Designing a minibinder for an EthD domain-containing protein

A surface that mixes hydrophobic and charged side chains poses a problem of balance: a binder must cover nonpolar groups without stranding polar ones away from water or a partner. This site on an EthD domain-containing protein from Colletotrichum is such a surface, with aromatic rings lying among glutamates, lysines and amides.

Target sequence: MSYRMLIFLHRKEGLSHAEFKDHYENVHVPLTKELTGSLFPMLHSRRYIARSPDDGKPMVLAGAKGEDEADAVVEVAFKDEAAAQAFFAATNSGEAMERLKKDNEQFLNWEKLRILKISEVCETRGDS

Starting binder, 64 residues: MSEAEEMLEHVDSLPLTDEIREQLKSMIREYIESGETPDTPAGRYALTQIRLLYYAAVEKELKQ

Predicted starting complex, target first:
């Protein structure tokens, strides 16, 4: 059974959505992969929230428009709990921690970060 | 009792390697001694790192 979580990310004040995405894709994720090697999660899926061309705000398709919508929703999956622990331990100590913490400060509003554990993934796929 | 203090009381019963257990205990103790709270950037960061390690172990225990 895999170990999965959802991460709700908010961009650092002053960054455009494009700058946020560029940094995450081209700097932060490669850095994390470099620092962790084979410990890197088996899935790291970044879902960037679409922006309205009219006002640059999140496209809210249902419900009230909140001021505090996440800029990206990320799913991370590990093979099991031990793999997740090894990754968390590796990224939360020594030089890896220092480099990742410093890089987080370049593109994230850490105060708004949320991480939720996924207990189960249940899917139904349409036929094609 | 704070969340961190409760975690510290339970960490010895969780399925952790000795190395990760000592790392986690050190992190929790430092957080408690710092006096930081989740309302500050430093406190939120520290508590997040603690929670990531702690709850992975809780999940592992629940699946045993």
């Amino acid at each position: 059974m895999s170990y999965r979580m959802l991460i709700f990310l908010h961009r650092k004040e002053g960054l455009s959505h494009a700058e946020f995405k560029d940094h995450y894709e081209n700097v932060h994720v490669p850095l994390t992969k470099e620092l962790t090697g084979s410990l890197f999660p088996m899935l790291h899926s970044r879902r960037y929230i679409a922006r309205s061309p009219d006002d640059g705000k999140p496209m809210v398709l249902a419900g009230a428009k909140g001021e505090d919508e996440a800029d990206a929703v990320v799913e991370v999956a590990f093979k099991d709990e031990a793999a997740a622990q090894a990754f968390f331990a590796a990224t939360n100590s020594g030089e890896a921690m220092e480099r990742l913490k410093k890089d987080n400060e370049q593109f994230l509003n850490w105060e708004k970060l949320r991480i939720l554990k996924i207990s189960e993934v249940c899917e139904t796929r349409g036929d094609s | 009792m704070s969340e961190a203090e409760e975690m510290l009381e339970h960490v010895d019963s969780l399925p952790l390697t000795d190395e990760i257990r000592e790392q986690l205990k050190s992190m929790i103790r430092e957080y408690i001694e710092s006096g930081e709270t989740p309302d500050t950037p430093a406190g939120r960061y520290a508590l997040t790192q603690i929670r990531l390690l702690y709850y992975a172990a809780v999940e592992k225990e629940l699946k045993q």

All structures and binding outcomes described here were predicted by computer, and none was measured.

At the start, the binder's third helix supplied most of the interface, reaching from target Trp110 past Phe88 to Glu81. Its second helix lay against target Gln85, Ala89 and Asn92. Each trial edited the best design so far and was compared with it.

Trial 1, L52F, made the design far less likely to bind, by the model. Binder Leu52, midway along the third helix, had rested on target Phe88 and Ile115. The variant could not be placed reliably, so crowding by the rigid ring is only a possible explanation.

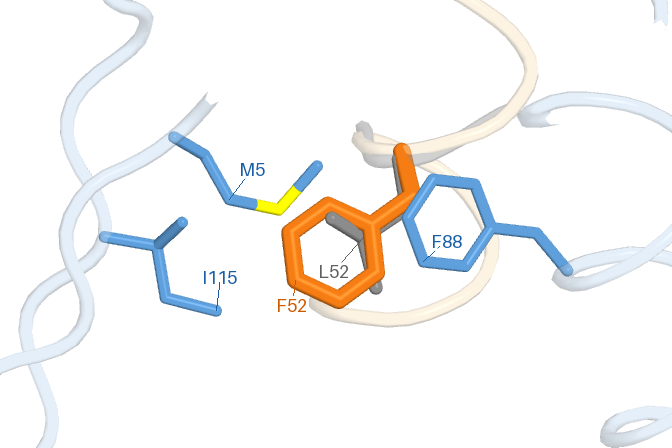
L52F beside target Met5, Phe88 and Ile115, with the old side chain gray, the new one orange and target residues blue. Each close-up shows one of several predicted models, with close polar atoms joined by dashes; some don't hold up in repeat predictions, and the text doesn't count them.

Trial 2 combined L53V+A56W, and the model judged binding far less likely. In the third helix, Leu53 had touched target Gln85, Phe88 and Ala89, and Ala56 had touched Tyr3 and Gln85. No dependable complex emerged. Tryptophan may have been too bulky, but the edits were not separated.

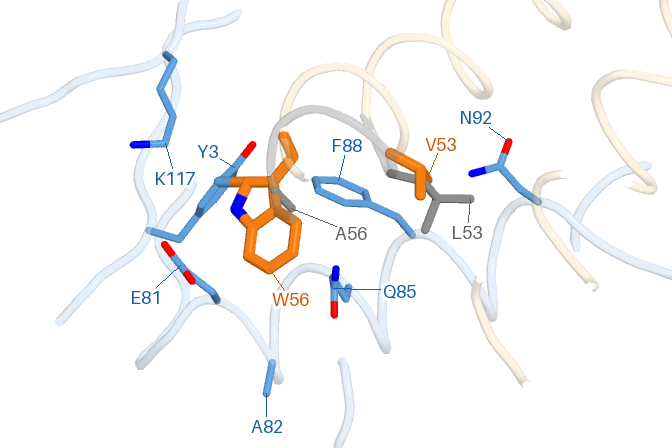
L53V+A56W near target Tyr3, Gln85 and Phe88.

With Q23L in trial 3, predicted binding became far more likely. Binder Gln23, in the second helix, had hydrogen bonded to the backbone of target Ala89 and Asn92. Leucine gave up those bonds but stayed against Ala89, and binder Tyr45 gained contact with target Asn104. Burying hydrocarbon beside an alanine probably cost less than stripping water from an amide. The edit was kept.

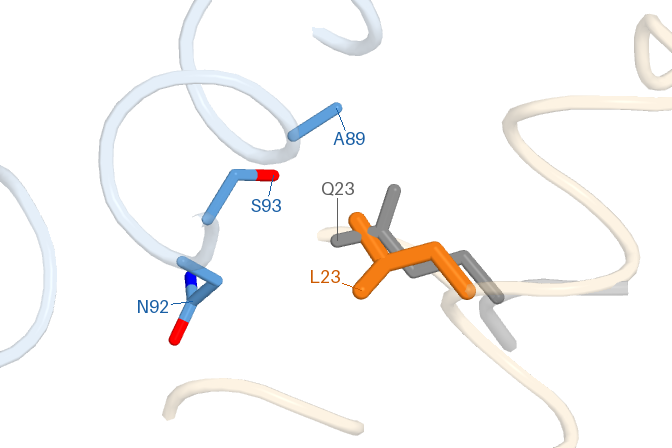
Q23L beside target Ala89, Asn92 and Ser93.

Trial 4, L53M, left the modelled chance of binding about the same and was not kept. Methionine retained target Phe88 and Ala89 while losing Gln85, suggesting that another sizeable nonpolar side chain could do leucine's job.

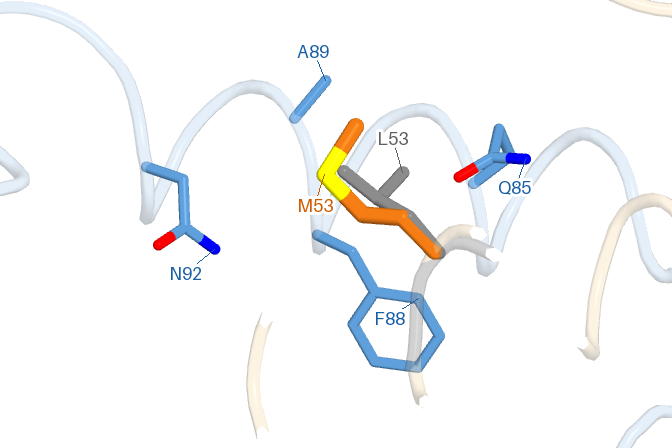
L53M with target Gln85, Phe88 and Ala89.

Trial 5 introduced I20Q+L23R+A56D and was far less likely to bind, by the model. Binder Ile20 and Leu23 had covered target Ala89, and Ala56 had met target Tyr3. The variant had no trustworthy placement. Polar and charged groups probably suited these packing positions poorly, though no single edit can be blamed.

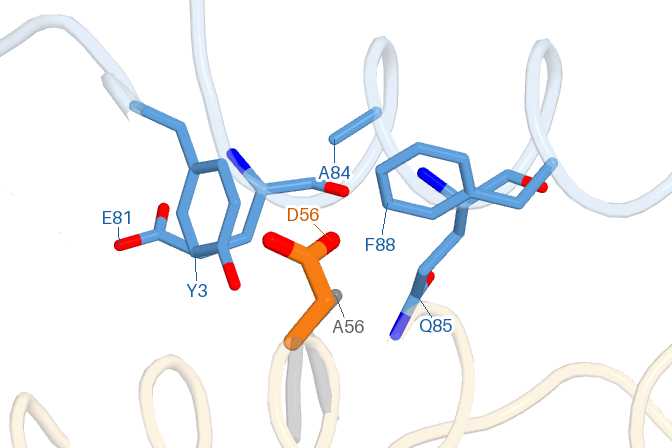
A56D, with the variant laid onto the earlier design's pose, near target Tyr3, Glu81 and Phe88.

L53A, in trial 6, lowered the predicted likelihood of binding. Where leucine had spanned target Gln85, Phe88 and Ala89, alanine only grazed Phe88. Binder Ala56 picked up contact with that ring, apparently too little to replace the lost packing.

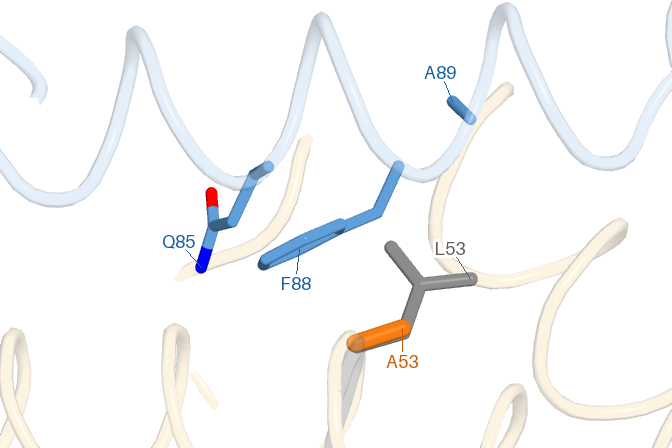
L53A facing target Gln85, Phe88 and Ala89.

In trial 7, Y45Q+E59D made binding far less likely in the model. Binder Tyr45 had lain against target Lys101, Asn104 and Trp110 and hydrogen bonded to Asn104; glutamine kept only Trp110. Farther along the third helix, Asp59 kept target Tyr3, lost Glu81 and formed a salt bridge with Lys117. Losing the broad aromatic ring is a plausible cause, although the shorter acid may have contributed.

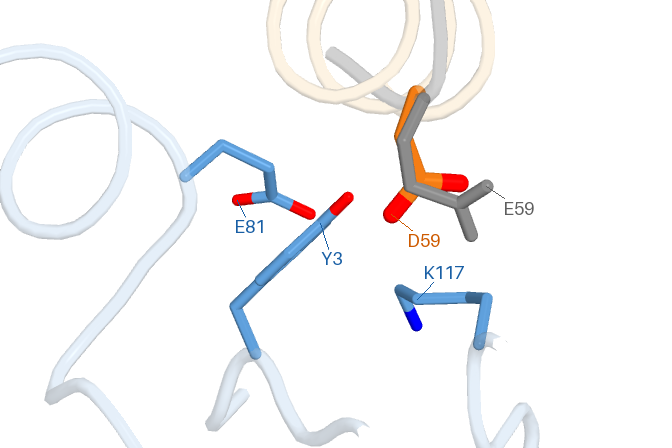
E59D among target Tyr3, Glu81 and Lys117.

Trial 8, I20V+R44K+Y55I, was about as likely to bind as before, by the model, and was set aside. Binder Val20 kept target Ala89 but lost Gln85. Binder Lys44 hydrogen bonded to the backbone of target Trp110, Glu111 and Leu113, where arginine had bonded to Glu111 alone. Binder position 55 hardly met target Tyr3 in either form. The extra bonds brought no evident net benefit.

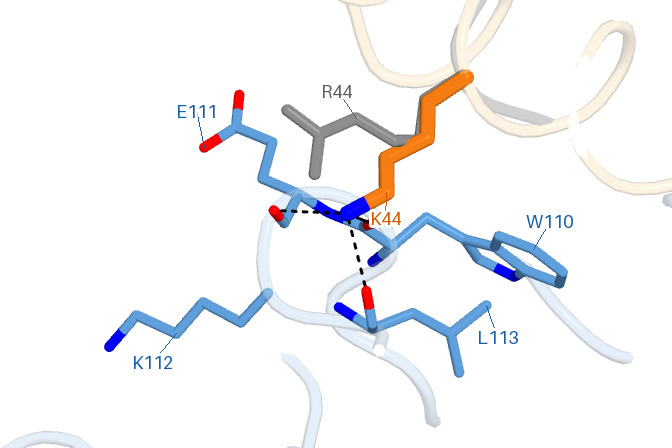
R44K beside target Trp110, Glu111 and Leu113.

Trial 9 paired I20V+K60A, which the model found more likely to bind. Binder Val20 again touched only target Ala89, and Ala60 met target Glu81 as lysine had. Binder Leu16 and the backbone of Ala56 gained contacts with target Gln85, the latter a hydrogen bond. Smaller side chains may have let the helices settle differently. Both edits were carried forward.

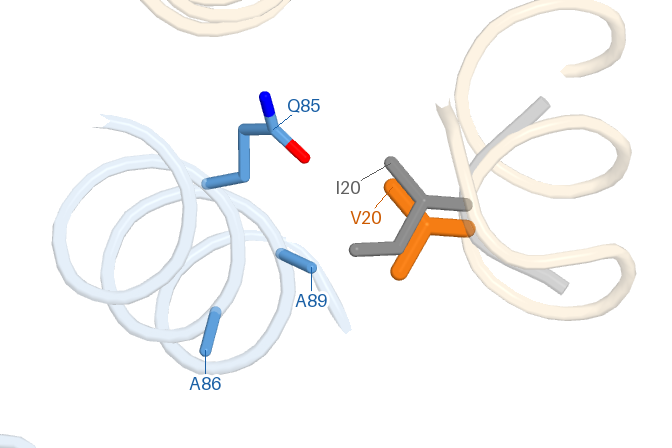
I20V near target Gln85, Ala86 and Ala89.

After P15L+T48Y in trial 10, predicted binding was far less likely. Binder Pro15, in a loop, had only brushed target Gln85, while Thr48 in the third helix had sat on target Trp110. No reliable arrangement was found. Tyrosine may have crowded the tryptophan, or losing proline may have loosened the loop.

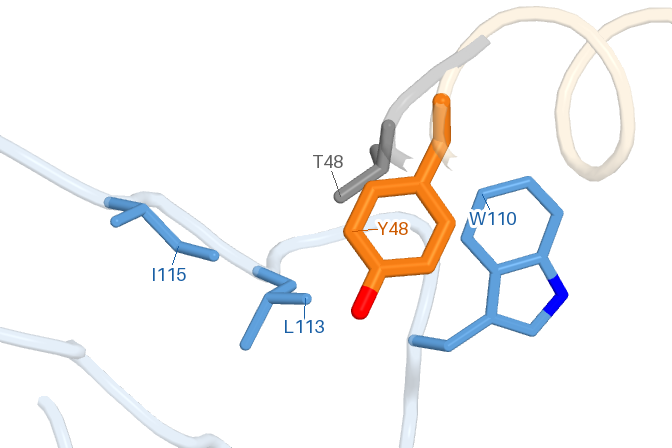
T48Y with target Trp110, Leu113 and Ile115.

Trial 11, Q49I+L53I, sharply reduced the modelled likelihood of binding. Binder Ile49 still touched target Asn92 but could not make glutamine's hydrogen bond to it. Binder Ile53 kept target Phe88 and lost Gln85. Neighbouring binder residues also lost contact with target Asn104, Trp110 and Met5, suggesting that the third helix had shifted.

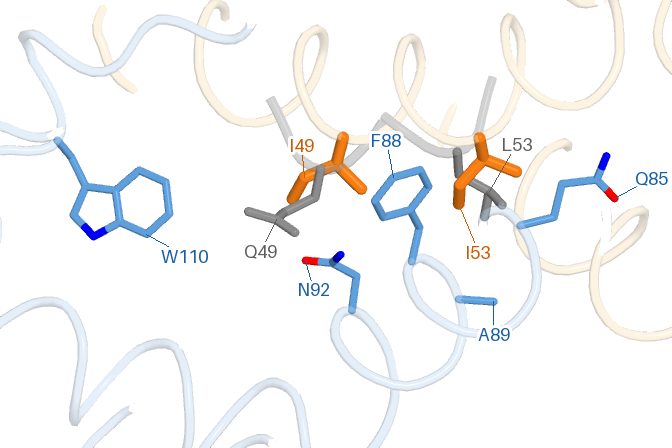
Q49I+L53I near target Gln85, Phe88 and Asn92.

Trial 12 made L53I alone, and the predicted chance of binding was essentially unchanged, so leucine stayed. Isoleucine again held target Phe88 without Gln85. This points to Q49I as the main liability in trial 11, at least in that pairing, probably because target Asn92 lost a polar partner.

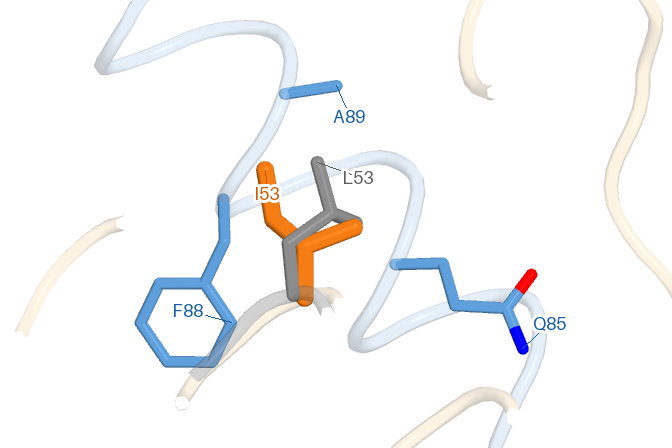
L53I beside target Gln85, Phe88 and Ala89.

A60Y, in trial 13, left the design far less likely to bind, by the model. Tyrosine touched target Glu81 just as alanine had, but binder Leu16 and Ala56 lost their links to target Gln85, and binder Tyr45 lost its packing on target Asn104. The large ring may have disturbed the seating of the helix.

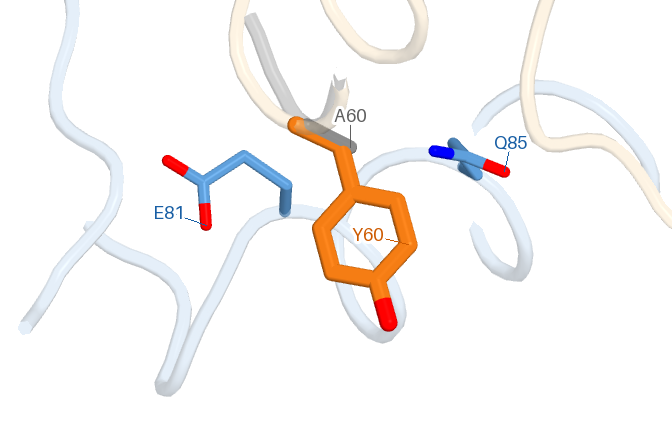
A60Y next to target Glu81 and Gln85.

The model rated trial 14, L16H+L52M, far less likely to bind. In the binder's loop, His16 scarcely reached target Gln85, which leucine had leaned on. Binder Met52 retained target Met5 and Phe88 but lost Ile115. Leucine's branched shape may fit that hydrophobic cluster better, though either edit could have been responsible.

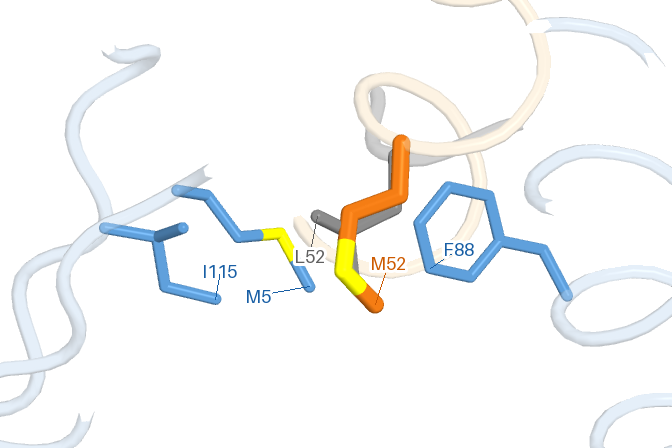
L52M among target Met5, Phe88 and Ile115.

Trial 15, E59N, made predicted binding less likely. Binder Glu59 had touched target Tyr3, Glu81 and Lys117. Asparagine added a hydrogen bond to Glu81 but no longer reached Lys117, and the backbone bond from binder Ala56 to target Gln85 disappeared. Lost reach or lost charge could account for the result.

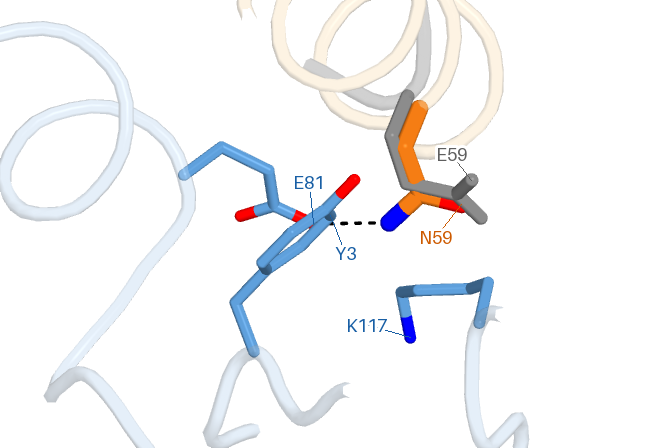
E59N with target Tyr3, Glu81 and Lys117.

In trial 16, L16M+V20I+A42D raised the likelihood of binding, by the model. Binder Met16 made little contact with target Gln85, but the restored Ile20 reached it again, and the backbone of binder Pro15 hydrogen bonded to it. Binder Ala42 had lacked a steady partner, whereas Asp42 formed a salt bridge with target Lys101, despite the nearby negative charge of Glu105. That bridge may have helped, but its effect was not isolated. All three edits were kept.

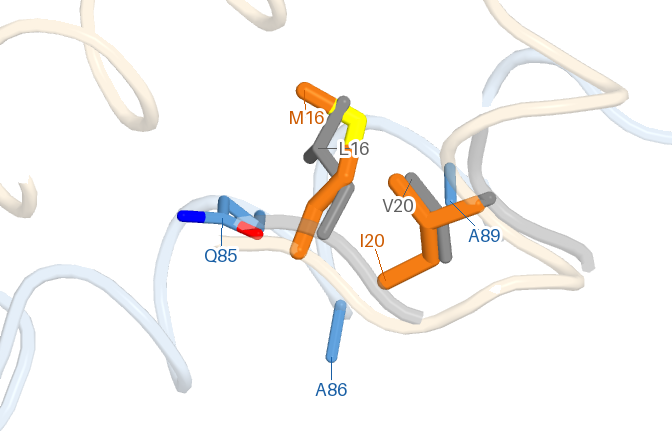
L16M+V20I near target Gln85, Ala86 and Ala89.

Trial 17 brought T48I+A56I+A60K and a lower predicted chance of binding. Binder Ile48 added target Leu113 to its Trp110 contact. Binder Ile56 spread beyond target Tyr3 and Phe88 onto Glu81, Ala84 and Gln85, and binder Lys60 hydrogen bonded to Gln85. These richer contacts do not explain the decline.

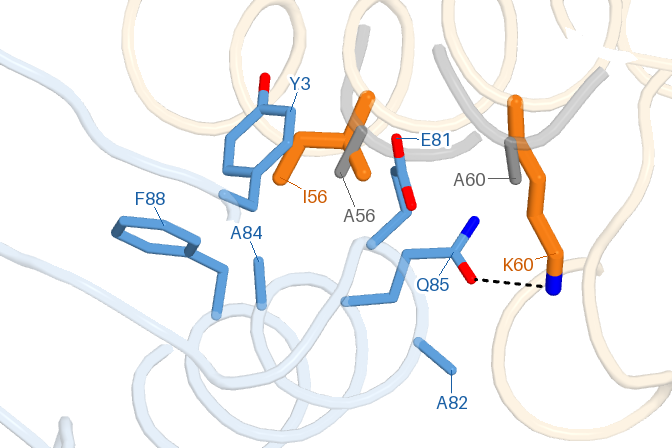
A56I+A60K beside target Tyr3, Glu81, Gln85 and Phe88.

With E59I+K63H in trial 18, modelled binding was about equally likely, and neither edit was kept. Binder Ile59 preserved contact with target Tyr3, Glu81 and Lys117 while removing a negative charge near Glu81. Binder His63 replaced lysine's salt bridge to Glu81 with a hydrogen bond. Packing may therefore matter more than charge at position 59, unless the two edits offset each other.

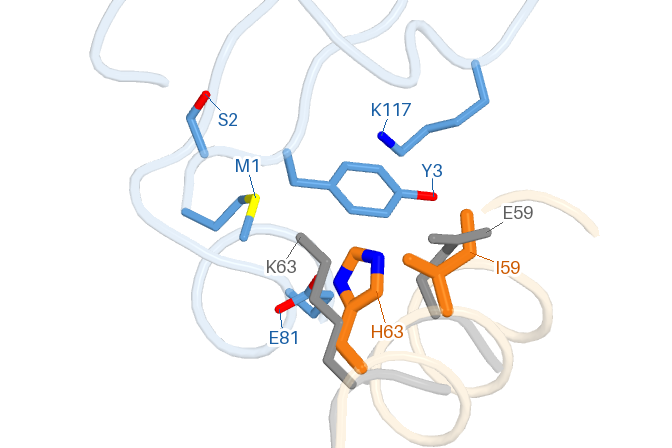
E59I+K63H among target Tyr3, Glu81 and Lys117.

Trial 19, L23Q+L52K, produced a design far less likely to bind, by the model. Binder Gln23 regained its bond to the backbone of target Ala89, reversing the helpful edit of trial 3. Binder Lys52 kept target Phe88 but lost Met5 and Ile115. Placing a charge among hydrophobic groups is usually costly, so both edits probably contributed.

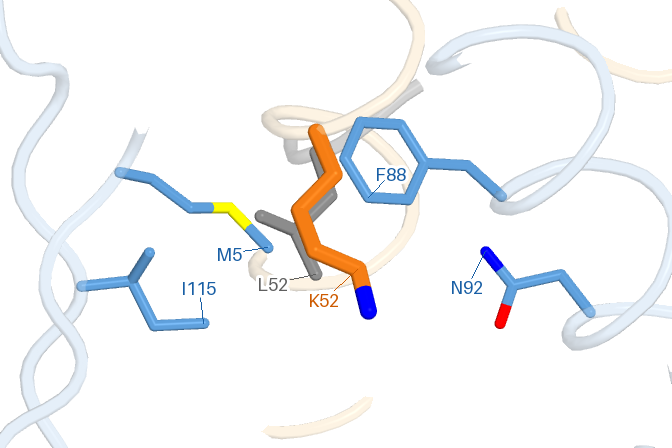
L52K near target Met5, Phe88 and Ile115.

The best design overall came from trial 16 and differed from the start by L16M+Q23L+A42D+K60A. Its interface was confidently predicted, and it was far more likely to bind than the starting design, by the model.

Its sequence: MSEAEEMLEHVDSLPMTDEIRELLKSMIREYIESGETPDTPDGRYALTQIRLLYYAAVEAELKQ

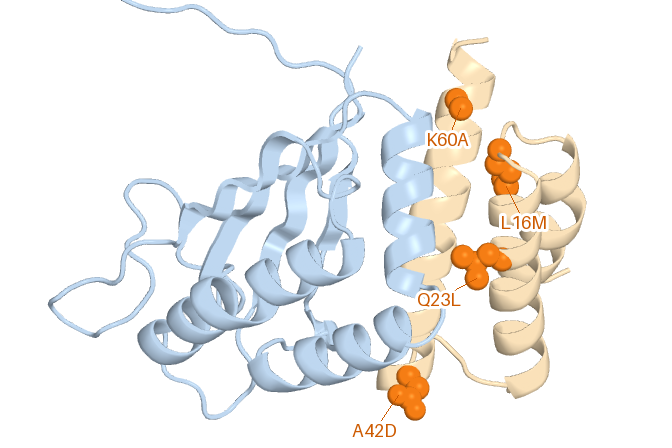
The whole final complex, with the target pale blue, the binder pale orange and side chains that differ from the start as orange spheres.

The predictions favored a closely fitted nonpolar centre. Binder Leu52 lay against target Met5, Phe88 and Ile115, while binder position 53 accepted leucine, methionine or isoleucine on Phe88. Binder Ile20 and Leu23 covered target Ala89, with leucine at 23 giving the clearest single gain.

Around that centre, the favored designs had Tyr45 against target Lys101, Asn104 and Trp110, Gln49 hydrogen bonded to target Asn92, and a side chain at 59 that reached target Tyr3 and Lys117. Support for Asp42 opposite target Lys101, and for keeping the small binder residues Thr48 and Ala56, came only from combined edits.

The predictions argued against phenylalanine at binder position 52, alanine at 53, asparagine at 59 and tyrosine in place of Ala60. Less directly, they argued against charges in the nonpolar centre and large rings at 48 or 56. Added contacts or hydrogen bonds alone were no assurance of better predicted binding.